# Mutating a minibinder against an AMP-binding protein

The starting design was an 82-residue minibinder that sat against its target with a short strand and adjoining helices. The target was an AMP-binding protein from Pseudomonadota, possibly a single domain of it. All complexes described here were modelled, so the structures and binding outcomes are predictions rather than measurements.

Target sequence: YPQASTIHGLFEAQVRRTPEAIAVECEGQRVSYAELNARASRVAHALIGLGVGPDARVGLCAERGVELVIGLLGILKAGGGYVPLDPSYPSERLAYMLEDSAPVAVLTQS

Starting binder: QGWEVTPLDYDDPESMRNFAEAIGRYYRRRYGPEGEVRAFRAQLTNVEAQYEAVRRRPDPDEAALAALRELIEYLRRWLRSQ

The binder's strand and flanking loops paired, backbone to backbone, with target Val104, Val106, Thr108 and Ser110. Its first helix lay across target Cys61, Glu63, Pro87 and Val106, and its second reached target Leu98. Each candidate was made from the incumbent, the best design so far, and compared with it.

## 1. Glycine in place of Trp3

Trp3, on the binder's strand, nestled among target Val43, Leu60, Ile70, Leu107 and their neighbours. With glycine there, computed binding went down sharply. The candidate could not be placed reliably on the target. Glycine probably both emptied a largely hydrophobic pocket and loosened the strand.

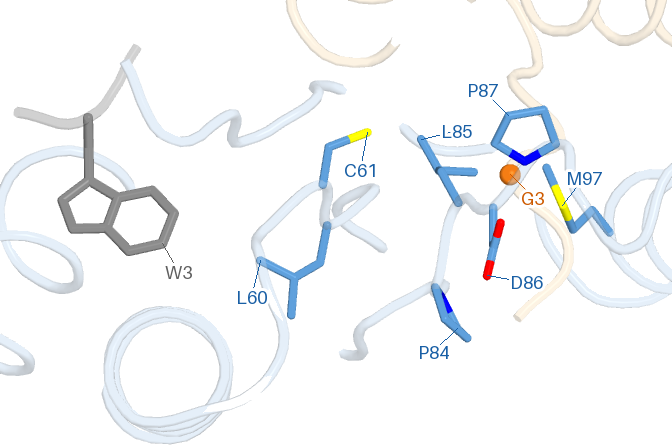
Glycine in place of Trp3, overlaid on the earlier pose (old side chain gray, new residue orange), with target Leu60, Cys61, Leu85, Pro87 and Met97 in blue. Dashes in these pictures mark polar contacts in a single prediction; a bond that most other predictions lack is treated as absent in the text.

## 2. Tyrosine in place of Glu4

The next strand residue, Glu4, hydrogen-bonded to target Thr108 through both backbone and side chain. The tyrosine candidate came out behind in the prediction. It kept the backbone pairing and touched target Ser110, but lost the other bonds to Thr108. A bulky ring may suit this spot poorly, though the contacts do not settle the cause.

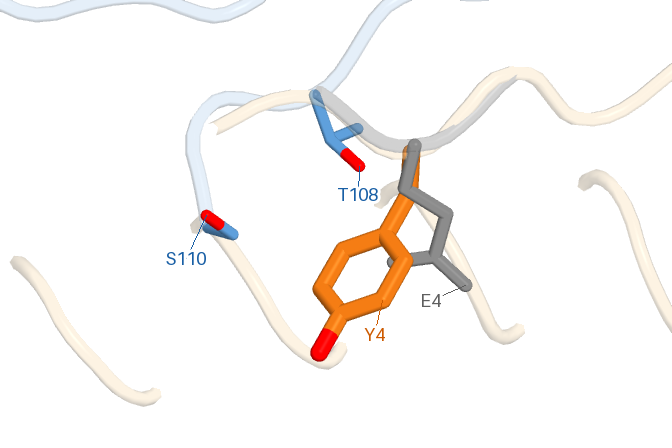
Tyrosine in place of Glu4, with target Thr108 and Ser110.

## 3. Glutamine in place of Ala22, serine in place of Ala49

Binder Ala22, in the first helix, grazed target Thr108, while Ala49, in the second, made no lasting contact. Together the mutations sent computed binding far down, and no dependable arrangement emerged. Glutamine may have crowded a tight space, but neither mutation was tested alone.

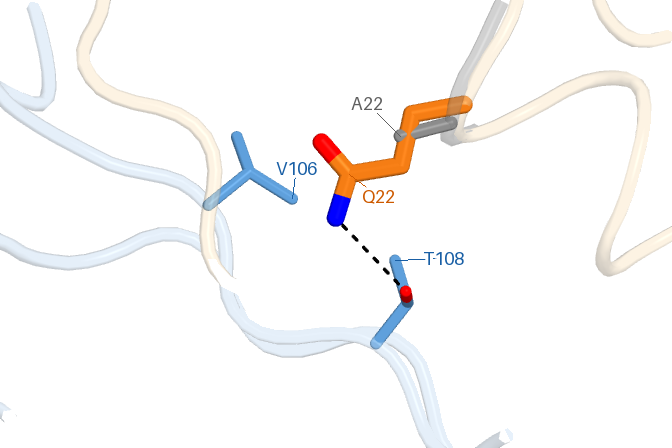
Glutamine in place of Ala22, with target Val106 and Thr108.

## 4. Leucine in place of Tyr26

From the binder's first helix, Tyr26 rested against target Cys61, Ala62, Thr108 and Gln109 and hydrogen-bonded to the backbone of Glu63. The prediction put leucine far behind, with its position on the target uncertain. Shorter and lacking a hydroxyl, leucine presumably could not reproduce tyrosine's combination of packing and hydrogen bonding.

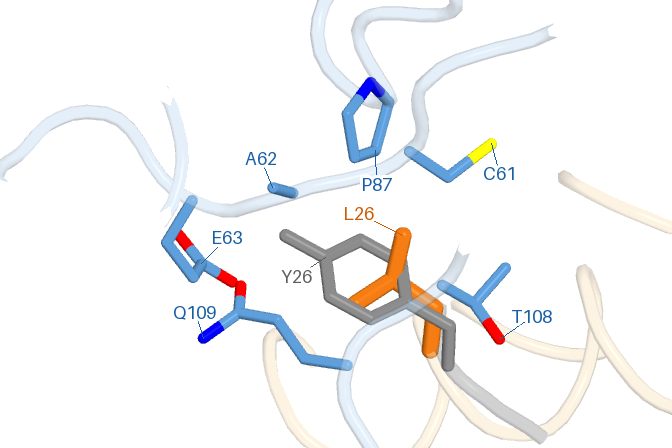
Leucine in place of Tyr26, with target Cys61, Ala62, Glu63, Thr108 and Gln109.

## 5. Serine in place of Tyr31

Tyr31, further along the same helix, had no stable contact with the target. Computed binding went up with serine, and this candidate became the incumbent. Serine made no stable contact either, although binder Asn46 gained a hydrogen bond to the backbone of target Pro87. The benefit was probably indirect.

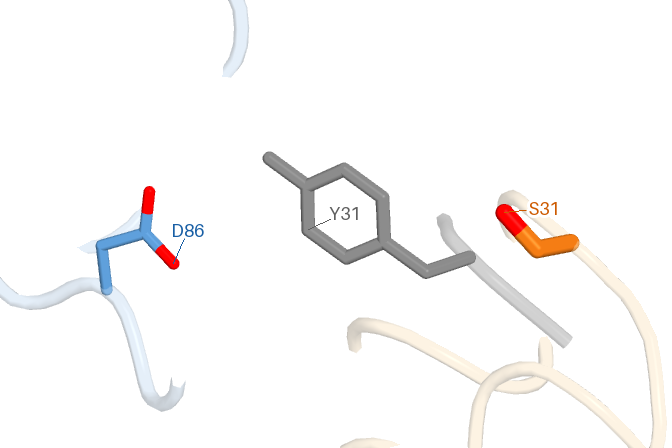
Serine in place of Tyr31, with target Asp86.

## 6. Isoleucine in place of Thr6

Binder Thr6 paired with the backbone of target Val106 and leaned against that residue. Isoleucine came out behind in the prediction. Both contacts survived, but the binder shifted, and its Tyr10 and Ile23 lost touch with target Met97 and Pro87, respectively, while other contacts formed. The local contacts do not explain the decline.

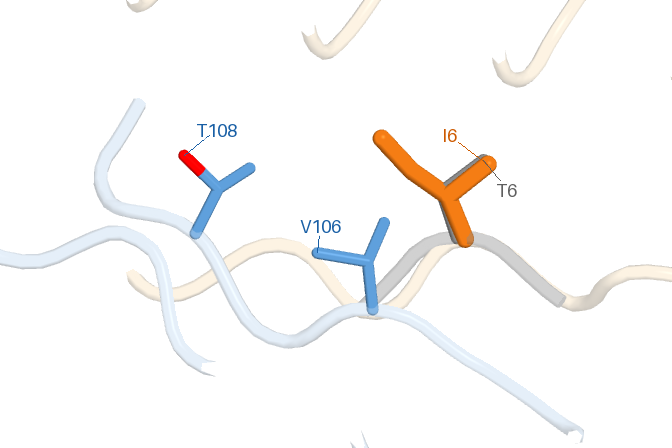
Isoleucine in place of Thr6, with target Val106 and Thr108.

## 7. Phenylalanine in place of Tyr27

In the incumbent's first helix, Tyr27 touched target Pro87. Removing its hydroxyl sent computed binding up substantially, and Phe27 was carried forward alongside Ser31. The ring now lay against target Leu85, Asp86, Pro87 and Leu94. This mostly nonpolar patch likely accepted a plain ring more readily, since burying a hydroxyl without a partner costs energy.

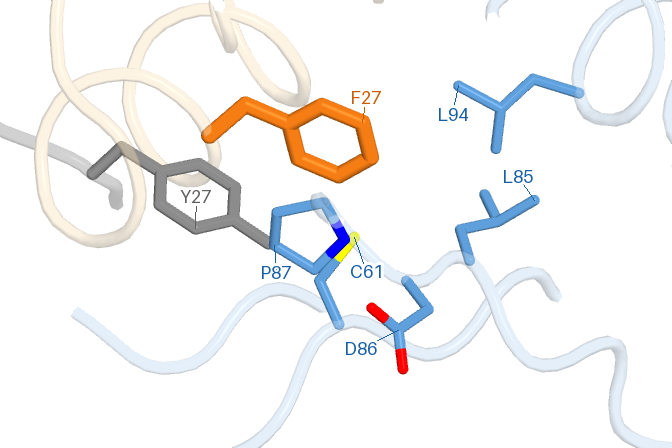
Phenylalanine in place of Tyr27, with target Leu85, Asp86, Pro87 and Leu94.

## 8. Arginine in place of Ala42

Ala42, in the binder's second helix, fitted against a target helix at Ser91, Leu94 and Ala95. Arginine fell far behind in the prediction. It only brushed Ser91, and the binder moved, drawing its Ile23 off target Leu85 and Val106. There was probably too little room between the helices for a long, charged side chain.

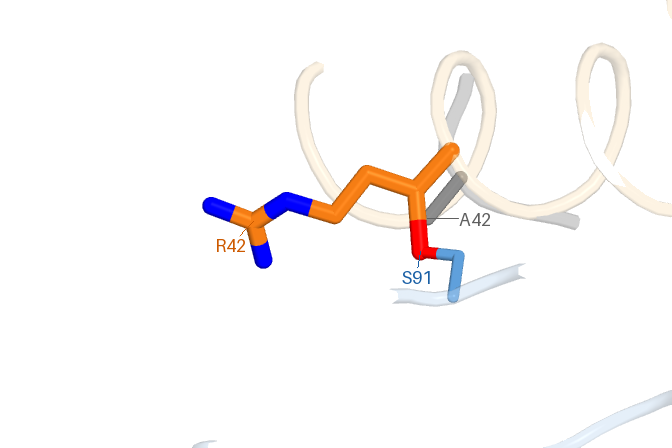
Arginine in place of Ala42, with target Ser91 and the old binder overlaid on the new pose.

## 9. Lysine in place of Glu4

This mutation reversed the charge of binder Glu4, the partner of target Thr108. Computed binding was essentially unchanged, and glutamate stayed. Lysine kept the backbone hydrogen bonds without the side-chain one. That bond therefore seemed dispensable, suggesting that tyrosine had suffered from its shape or from disturbing a backbone bond.

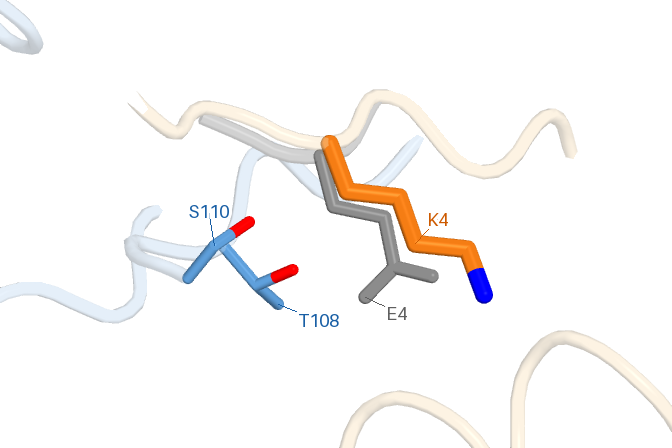
Lysine in place of Glu4, with target Thr108 and Ser110.

## 10. Tryptophan in place of Phe27

Binder Phe27 covered target Leu85, Asp86, Pro87 and Leu94. With the larger ring, computed binding went down steeply. Tryptophan retained Asp86 and Pro87 but lost both leucines, and binder Tyr26 and Arg30 came away from Pro87. It was apparently too bulky to settle into the same space.

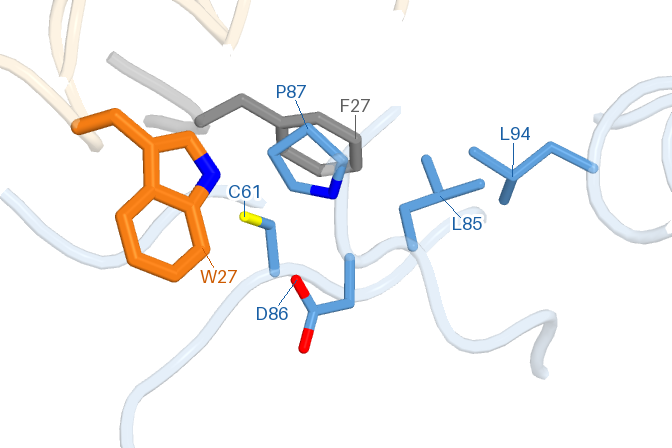
Tryptophan in place of Phe27, with target Leu85, Asp86, Pro87 and Leu94.

## 11. Arginine in place of Ile23

Ile23, a helical turn from Phe27 on the binder, pressed against target Leu85 and Val106. The arginine candidate came out far behind in the prediction. Its new side chain made only glancing contacts, and Phe27 lost target Leu94. A charge was probably costly in such hydrophobic surroundings.

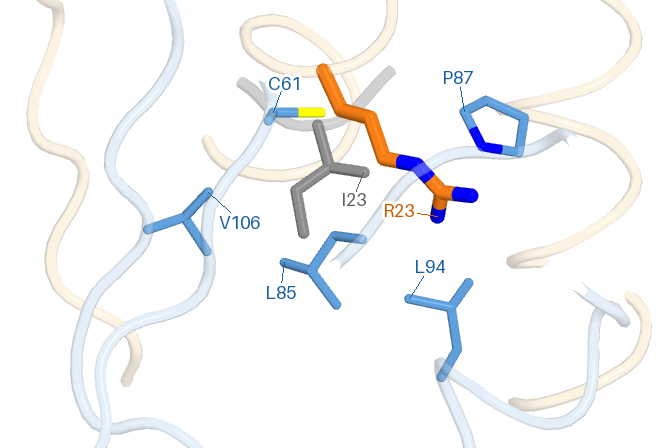
Arginine in place of Ile23, with target Cys61, Leu85, Pro87, Leu94 and Val106.

## 12. Leucine in place of Phe27

Here a smaller hydrophobic side chain replaced the binder ring that spanned target Leu85, Asp86, Pro87 and Leu94. Computed binding went down. Leucine reached only Pro87, and binder Ile23 parted from target Leu85. Hydrophobicity alone seemed insufficient without the ring's reach and flat face.

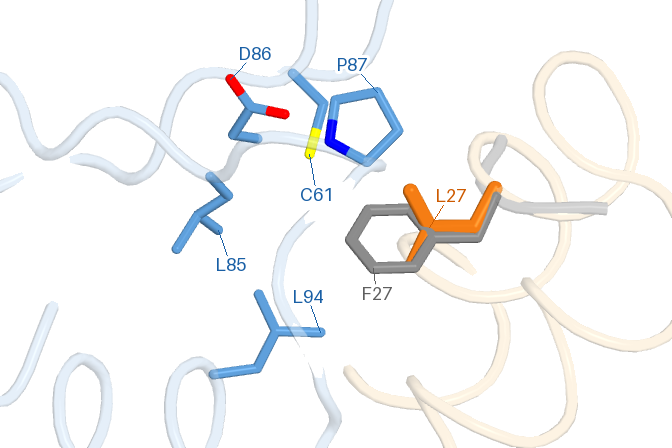
Leucine in place of Phe27, with target Leu85, Asp86, Pro87 and Leu94.

## 13. Isoleucine in place of Phe27, asparagine in place of Arg29

Binder Phe27 occupied that same patch, while Arg29 hydrogen-bonded to the backbone of target Gln109 and touched Ser110. The prediction left this pair far behind. Isoleucine held only target Pro87, and asparagine lost the hydrogen bond and merely skimmed Ser110. Both shorter side chains may have contributed, in unknown shares.

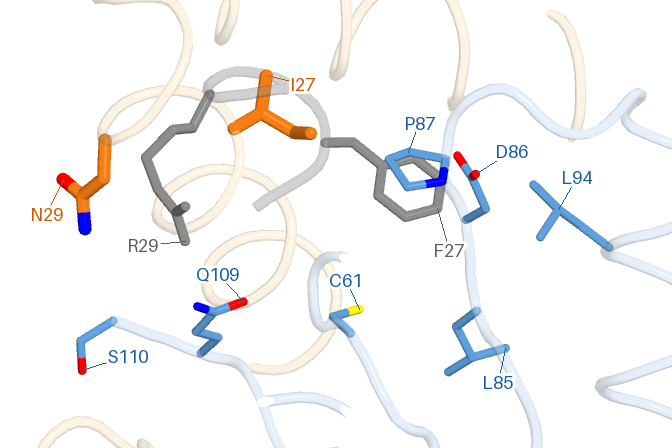
Isoleucine and asparagine in place of Phe27 and Arg29, with target Leu85, Pro87, Leu94, Gln109 and Ser110.

## 14. Glutamine in place of Arg30

Arg30, in the binder's first helix, formed a salt bridge with target Glu63 and also touched Pro87. Glutamine came out about level in the prediction and was not adopted. It touched both residues and hydrogen-bonded to Glu63, so a neutral polar partner appeared to serve as well as a charged one.

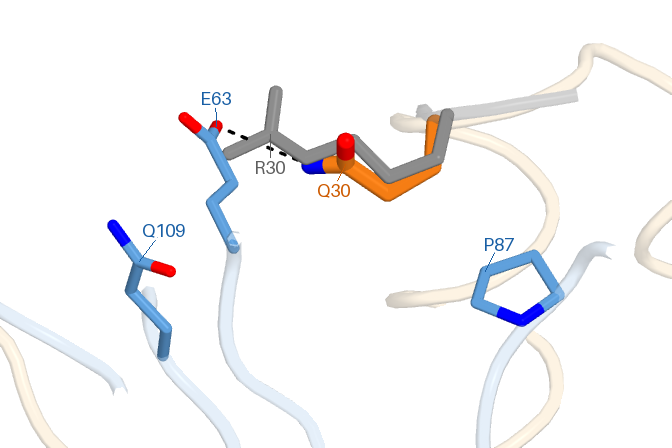
Glutamine in place of Arg30, with target Glu63, Pro87 and Gln109.

## 15. Isoleucine in place of Leu8

Leu8, in the loop after the binder's strand, contacted target Pro103 and Val104 and paired with the latter's backbone. Isoleucine came out ahead in the prediction and joined the incumbent. It kept both interactions with Val104 but lost Pro103, and binder Asn46 gained contact with target Glu99. Branching close to the backbone favors an extended chain, which may have steadied the pairing.

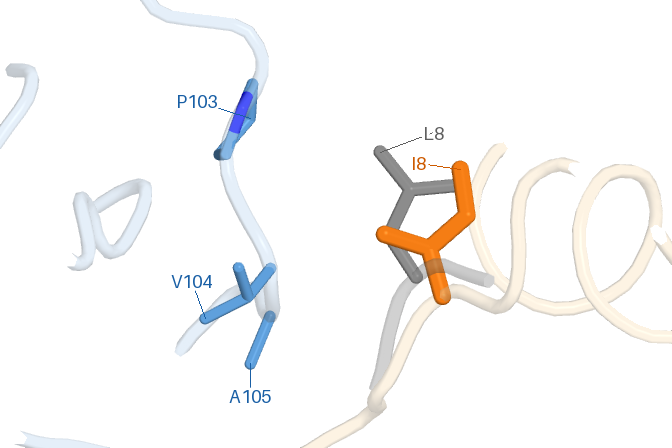
Isoleucine in place of Leu8, with target Pro103, Val104 and Ala105.

## 16. Phenylalanine in place of Tyr26

Binder Tyr26 now lay against target Cys61, Ala62, Pro87 and Thr108, still bonded to the Glu63 backbone. Without the hydroxyl, computed binding went far down. The ring kept most of its neighbours, but the hydrogen bond vanished and binder Ile23 lost target Leu85 and Val106. Unlike the hydroxyl at position 27, this one had a partner and likely helped seat the helix.

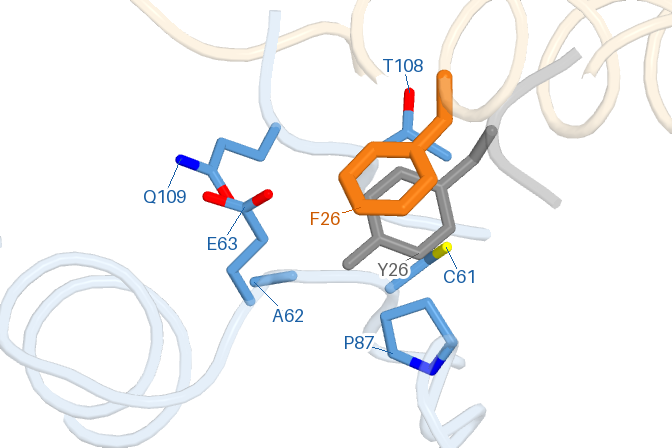
Phenylalanine in place of Tyr26, with target Cys61, Ala62, Glu63 and Pro87.

## 17. Phenylalanine in place of Tyr26, alanine in place of Arg38

Both binder residues hydrogen-bonded to the target's backbone: Tyr26 at Glu63, and Arg38, from the second helix, at Pro87. The candidate finished far behind in the prediction. Both bonds were gone, and alanine only just reached target Ser91. Since phenylalanine alone had caused a large drop, the importance of Arg38 remained unclear.

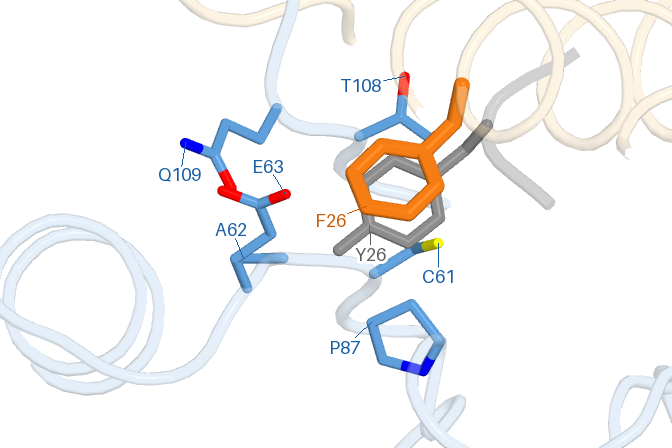
Phenylalanine in place of Tyr26, with target Cys61, Glu63, Pro87 and Gln109.

## 18. Alanine in place of both Asn46 and Arg80

Asn46, in the binder's second helix, touched target Leu98 and Glu99, whereas Arg80, in its third, had no persistent contact. Computed binding went up, and both mutations were kept. Binder Ala46 sat lightly against the target and Ala49 reached target Glu99, although Arg30 lost its salt bridge. A smaller residue may have let the helices settle together, but neither mutation can be credited separately.

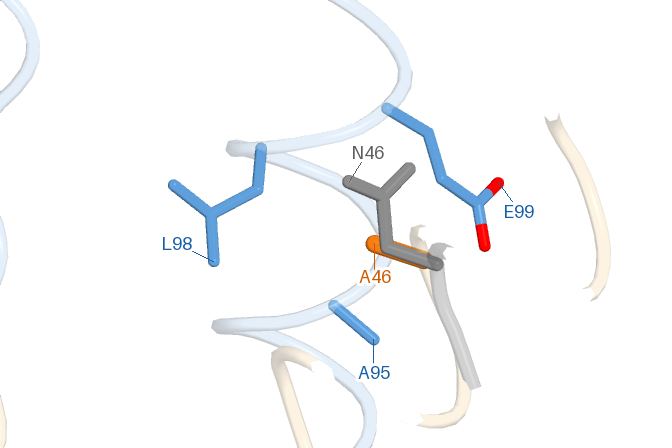
Alanine in place of Asn46, with target Ala95, Leu98 and Glu99.

## The final design and what the predictions favor

Candidate 18 was the best overall, far ahead of the start in predicted binding and with a confidently modelled interface. It carried isoleucine in place of Leu8, phenylalanine in place of Tyr27, serine in place of Tyr31, and alanine in place of Asn46 and Arg80.

Final binder: QGWEVTPIDYDDPESMRNFAEAIGRYFRRRSGPEGEVRAFRAQLTAVEAQYEAVRRRPDPDEAALAALRELIEYLRRWLASQ

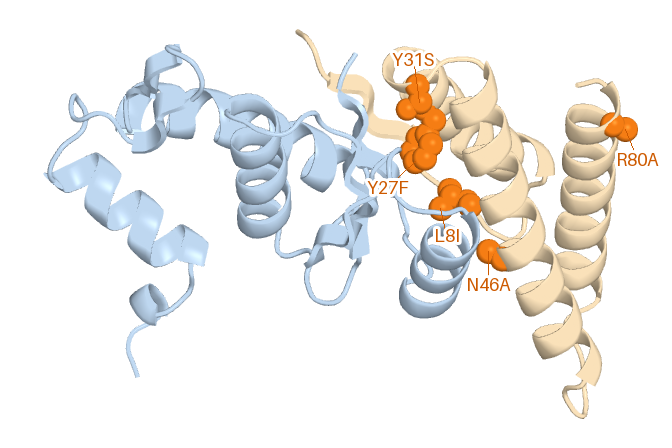
The final complex, with the target pale blue, the binder pale orange and side chains that differ from the start as orange spheres.

The predictions favor a binder strand paired along target Val104 to Ser110, anchored by tryptophan at position 3, with threonine at 6 and isoleucine at 8. On the binder's first helix, they favor hydrophobic isoleucine at 23, tyrosine at 26 to bond with the target's backbone, and phenylalanine at 27 to fit against target Leu85, Pro87 and Leu94. On the second, they favor a small residue at 42 and possibly at 46.

Charge appears to matter little at binder positions 4 and 30, which accepted lysine and glutamine, respectively, and serine is preferred to tyrosine at 31. The predictions weigh against stripping the side chain from position 3, placing tyrosine at 4, putting arginine at 23 or 42, removing the hydroxyl at 26, or using a larger ring or an aliphatic side chain at 27.